Scientist: What is the target, and where does the binder sit?

Colleague: It is a DUF4237 domain-containing protein from Clostridium sartagoforme. An 84-residue helical minibinder lies across a site made of strands, loops and helices, mostly using its third helix.

Scientist: The target sequence is: MLKPGSKIDRYGGNNGTFFAEEGITIPQRAMAADSDFSTYNIYEIKREIPMRQEEIAPWFDEVGGGIQYQINPEFVKIIRSKLMPGESLIDGLIRLGYLKRL

The starting binder, our first parent sequence, is: QSVNEQALEIAREALEELKEEDPDLSFDEFFREASRRFKQGMAELMRENPDFFGSDDDLLDFMVEDYYDHYRPYIARGIRKLLQ

Here is the predicted structure of the unmutated complex.
């Protein structure tokens, strides 16, 4: 559970459940330097979200070591049941007051 | 072993098996086949763990794509390392 006021970030679109500790480096995410970094957002937690957290494992020669968060599947199911037609998961979380896009 | 560690193992196994089976694959062929195997492996893992993922087919389809979107750069990186 991440508390209100916590900041997390994500590379990727709005239909994903994976986030990281805000501001960790690309190697800490075990991402290759040639990955697509064009979509990057920082979010503030406004209401507690059930999440798992874990240290990002090394992958080949990428060191890892940052903190990854993932929304629990049972909560994803709850939120998906409340989405408007065509609304992305993250936009729904923002509308329902769980996240603020910074 | 967490589900995310299992997802990485699914990716690693797909890469290593494909490289052994078809050593002359191009990057694009390798990526397509590894991606297919990864999605199949994730779908199977989710069906084997209904207490965690549930059994709603629509949710499972969403979660397979979510895991694939997260791990596809890892797959691409692994292929580049194996083709070096």

What kind of evidence do we have?

Colleague: All the structures and outcomes are computed, and none has been checked by experiment.

Scientist: In the binder's third helix, R80 forms a salt bridge with target D34. What does R80→F do?

Colleague: Predicted binding is weaker. Phenylalanine finds no lasting partner, and losing the charge pair probably accounts for the drop.

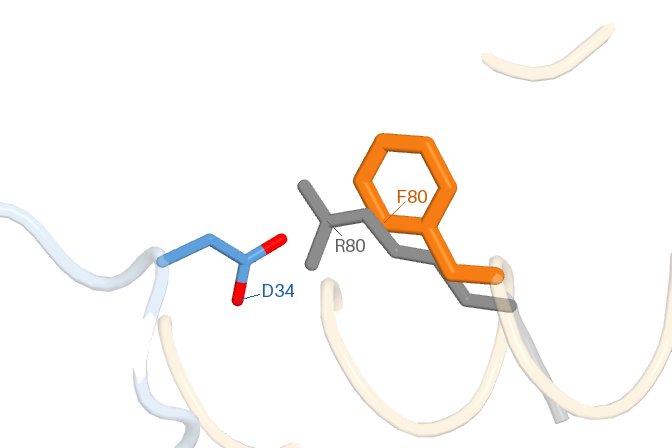
R80→F near target D34, with the old side chain gray, the new one orange and target residues blue. Here and below, any dashes link polar atoms that lie close in one sampled model; the text goes by what most predictions agree on, which may be fewer bonds.

Scientist: On the same helix, binder F62 rests against target N15, V76, R80 and L89. What about F62→G?

Colleague: The design is far less likely to bind, by the model. Glycine keeps none of those contacts, and the binder shifts. The ring probably anchors this patch, and glycine may also loosen the helix.

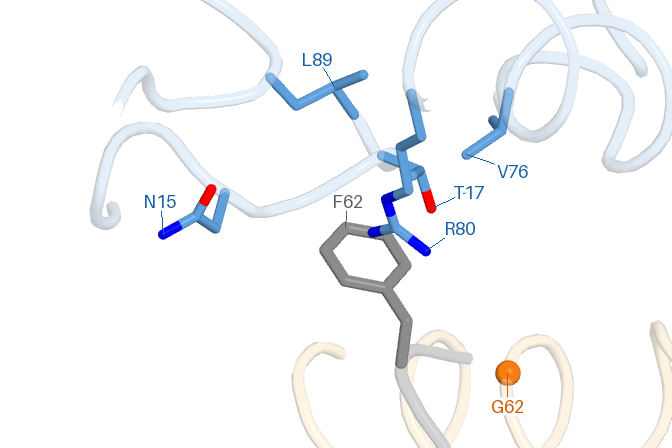
F62→G with target N15, T17, V76, R80 and L89.

Scientist: Binder Y74, further along, hydrogen-bonds to the target's R29 backbone, lies against A30 and W59, and bonds to W59 through its own backbone. And Y74→F?

Colleague: Predicted binding is about the same, so tyrosine stays. Phenylalanine loses the R29 bond but keeps the rest, suggesting the hydroxyl adds little.

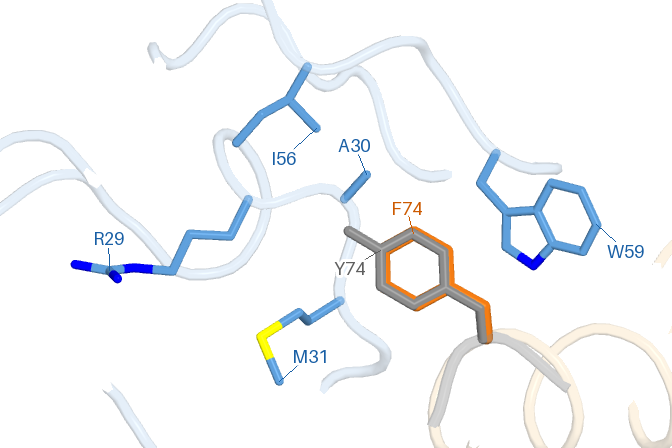
Y74→F with target R29, A30, M31, I56 and W59.

Scientist: Back at binder F62, in the patch around target V76 and L89, how does F62→I fare?

Colleague: Predicted binding weakens. Isoleucine only grazes target R80, and binder F52 and F53 lose touch with target P73. Being hydrophobic seems insufficient without the ring's reach.

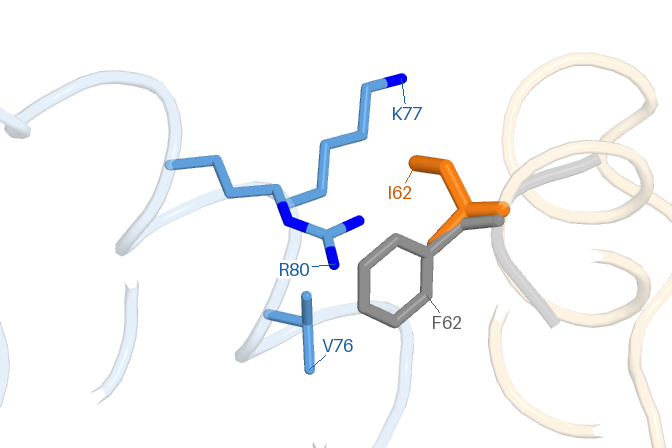
F62→I with target V76, K77 and R80, the old binder overlaid on the new pose.

Scientist: Binder G78, in the third helix, just brushes target W59 and F60. What happens with G78→E?

Colleague: By the model, binding is less likely. Glutamate contacts target F60, but binder Y74 loses its backbone bond to target W59, and binder R12 and K81 lose their packing on that loop. The added side chain may crowd it.

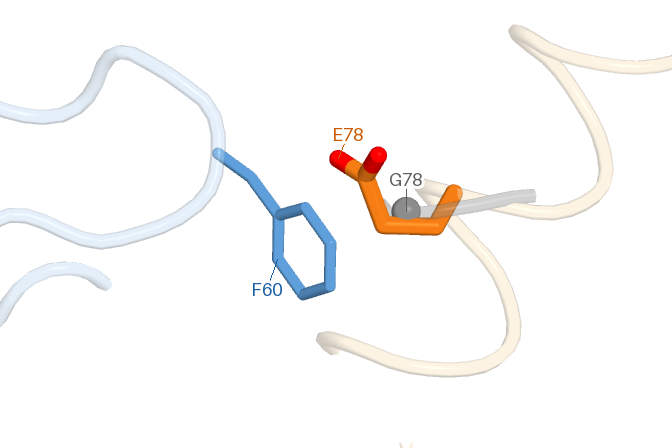
G78→E beside target F60.

Scientist: What if binder R80, the partner of target D34, undergoes R80→K?

Colleague: Predicted binding hardly moves, and arginine is retained. Lysine preserves the salt bridge. Taken with the phenylalanine result, this suggests positive charge is what matters.

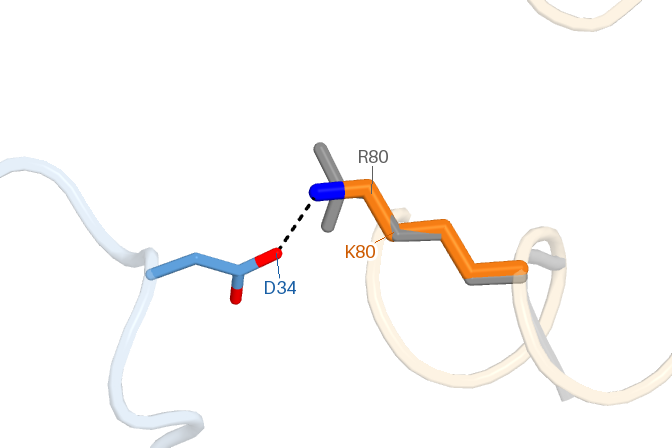
R80→K beside target D34.

Scientist: Binder R77, also in the third helix, touches target A32 and forms salt bridges with D61 and E62. What does R77→Y give?

Colleague: Stronger predicted binding, and this design becomes the parent sequence. Tyrosine lies against target A32 and E62 and hydrogen-bonds to E62. Elsewhere, binder D69 pairs with target R10, binder Y74 meets target M31, and binder L82 meets target F60. Packing may suit this spot better than charge.

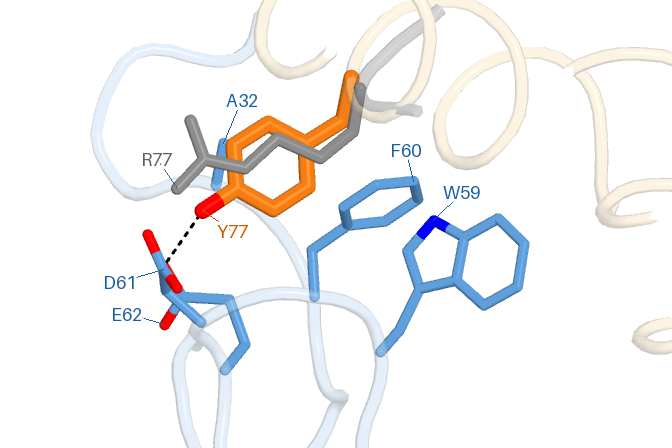
R77→Y with target A32, W59, F60, D61 and E62.

Scientist: Midway along that helix, binder Y67 contacts target F18 and Q70 and hydrogen-bonds to R52 and Q70. How about Y67→R?

Colleague: Predicted binding is weaker than for the new parent sequence. Arginine keeps the F18 contact and Q70 bond, but loses the Q70 packing and R52 bond. A flexible, positive side chain near target R52 probably fits less well than a ring.

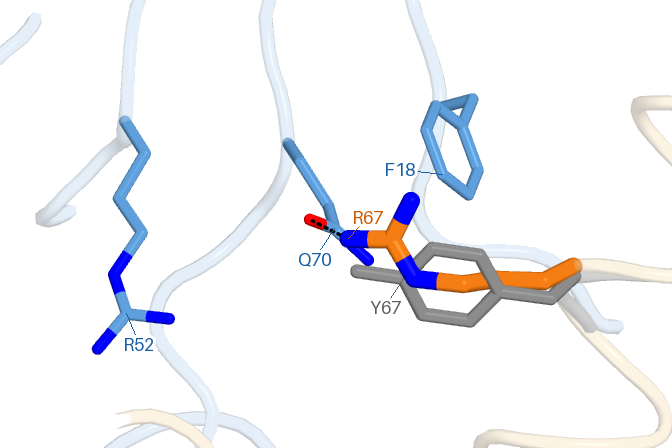
Y67→R with target F18, R52 and Q70.

Scientist: Near the helix's end, binder K81 leans on target F60 and pairs with D61. What follows from K81→R?

Colleague: The design is about as likely to bind, by the model, and is not carried forward. Arginine makes the same contacts, as one might expect of another long, positive side chain.

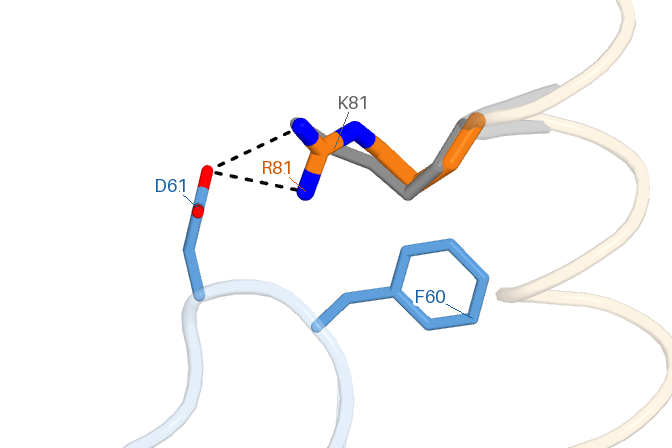
K81→R with target F60 and D61.

Scientist: And K81→Q, at that same contact with target F60 and D61?

Colleague: Predicted binding is again similar, so lysine stays. Glutamine touches F60 without the salt bridge, which suggests this charge pair is dispensable.

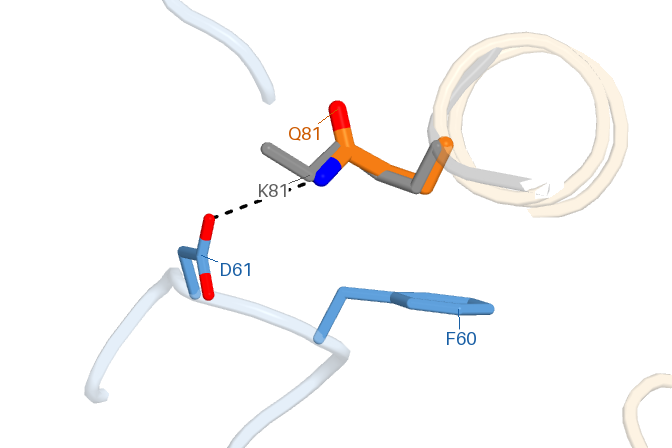
K81→Q with target F60 and D61.

Scientist: Binder Y77 sits against target A32 and E62, hydrogen-bonding to the latter. What about Y77→L?

Colleague: There is little difference in predicted binding, and tyrosine remains. Leucine contacts target A32 and W59 with no bond to E62, supporting the idea that packing counts most here.

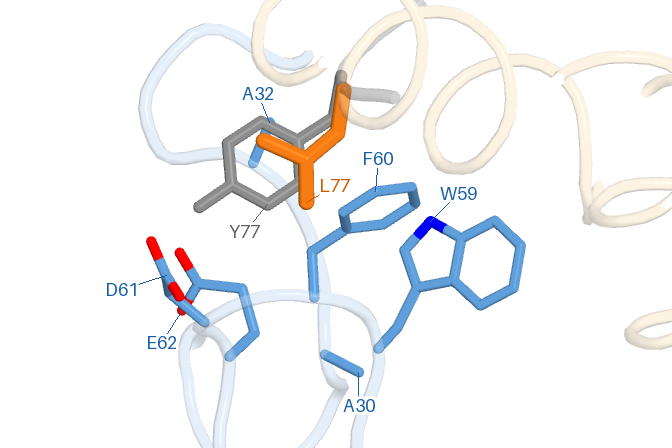
Y77→L with target A30, A32, W59, F60, D61 and E62.

Scientist: In the binder's first helix, L15 touches target F60. What does L15→D do?

Colleague: It weakens predicted binding. Aspartate makes no stable target contact. That F60 contact also disappears with K81→R at no evident cost, so the likelier trouble is a charge in hydrophobic surroundings.

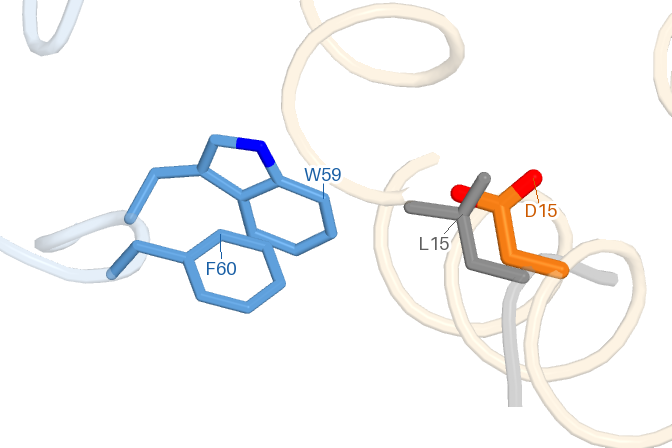
L15→D with target W59 and F60.

Scientist: Binder D66, in the third helix, nestles against target G16, T17 and F18, hydrogen-bonding to T17's backbone and side chain. And D66→W?

Colleague: Binding is far less likely, by the model, which cannot place the binder reliably. There are no new contacts to interpret, but tryptophan is presumably too bulky and cannot accept those hydrogen bonds.

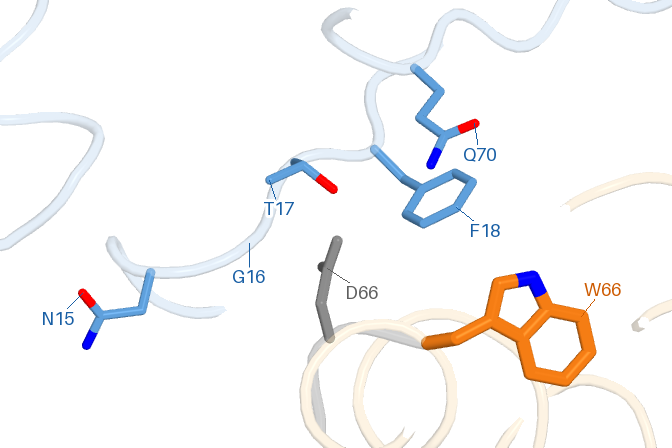
D66→W with target N15, G16, T17, F18 and Q70.

Scientist: Binder A11, in the first helix, lightly touches target W59. How does A11→G fare?

Colleague: Predicted binding is essentially unchanged, and alanine stays. Glycine loses the contact, which apparently contributes little.

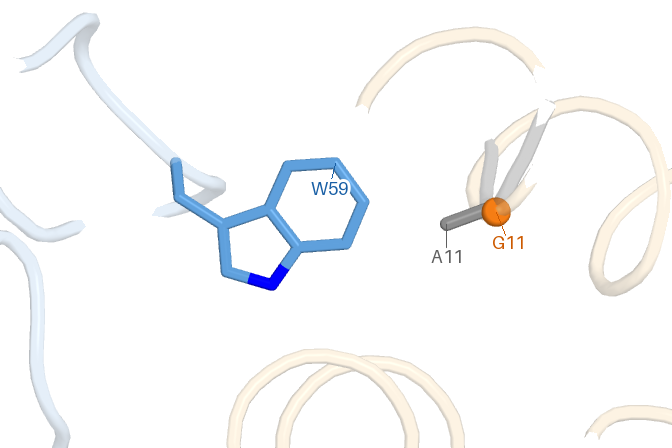
A11→G near target W59.

Scientist: Binder Y67 has its ring against target F18 and Q70, and hydrogen bonds to R52 and Q70. What happens with Y67→F?

Colleague: Predicted binding is stronger, and the change joins the parent sequence. Phenylalanine keeps the packing without those bonds. Binder V3 now touches target R52, and the backbones of binder V3 and N4 bond to target E54. Perhaps the hydroxyl costs more to bury than its bonds repay.

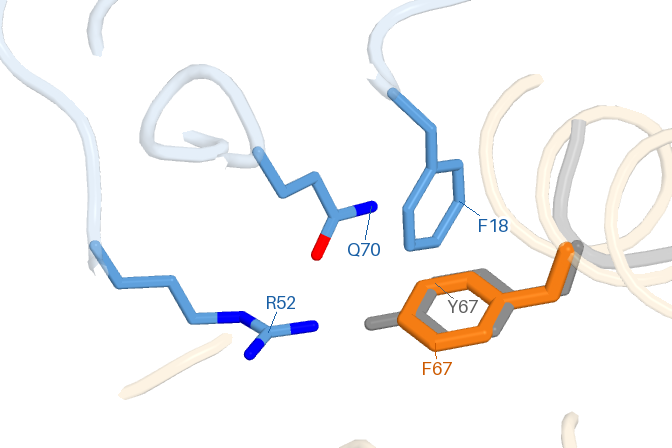
Y67→F with target F18, R52 and Q70.

Scientist: Binder Y74 now contacts target A30, M31 and W59, with its bonds to R29 and W59 intact. What about Y74→W?

Colleague: Predicted binding is much weaker. Tryptophan keeps the A30 and W59 interactions and reaches target I56, but loses R29 and M31, while binder D66 loses a bond to target Q70. Earlier designs tolerate losing the R29 or M31 contact, so the larger ring may be disturbing the wider fit.

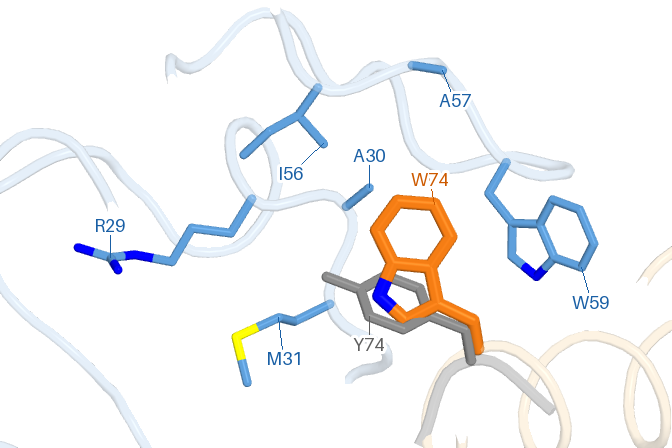
Y74→W with target R29, A30, M31, I56, A57 and W59.

Scientist: Binder L82, at the third helix's end, skims target F60. What does L82→I do?

Colleague: By the model, binding is about equally likely, so leucine stays. Isoleucine has no persistent target contact, suggesting a peripheral position.

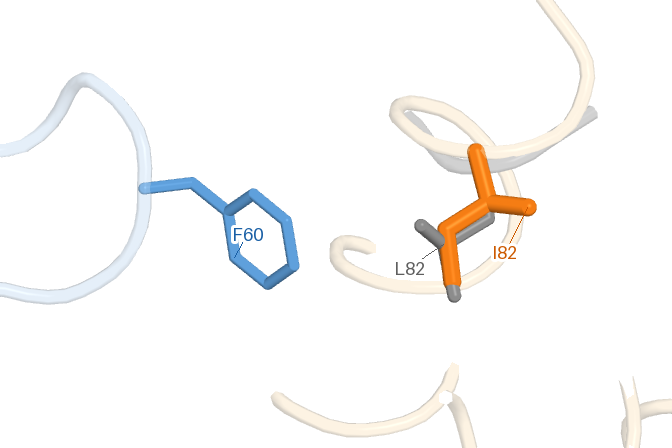
L82→I near target F60.

Scientist: Which design comes out best overall?

Colleague: The one carrying R77→Y and Y67→F. Its predicted binding is stronger than the starting binder's, and its interface is modelled with confidence.

Its sequence is: QSVNEQALEIAREALEELKEEDPDLSFDEFFREASRRFKQGMAELMRENPDFFGSDDDLLDFMVEDFYDHYRPYIAYGIRKLLQ

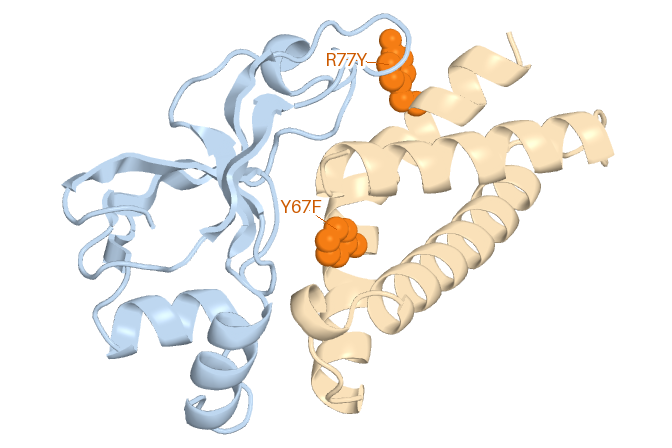
The final complex, with the target pale blue, the binder pale orange and the changed side chains, F67 and Y77, as orange spheres.

Scientist: So what does this target want from a binder?

Colleague: The predictions favor a helix presenting well-fitted rings: binder F62 against the target's V76 and L89 patch, binder F67 against target F18 and Q70, and tyrosine or phenylalanine at binder position 74 beside target W59. They also favor the small, polar binder D66 bonding to target T17, tyrosine or leucine at binder position 77 against target A32, and a positive side chain at binder position 80 for target D34. Binder positions 11, 81 and 82 tolerate the changes tried.

In the binder, the predictions argue against shrinking F62, putting tryptophan at 66 or 74, replacing the charge at 80 with a hydrophobic ring, and introducing aspartate at 15, arginine at 67 or glutamate at 78.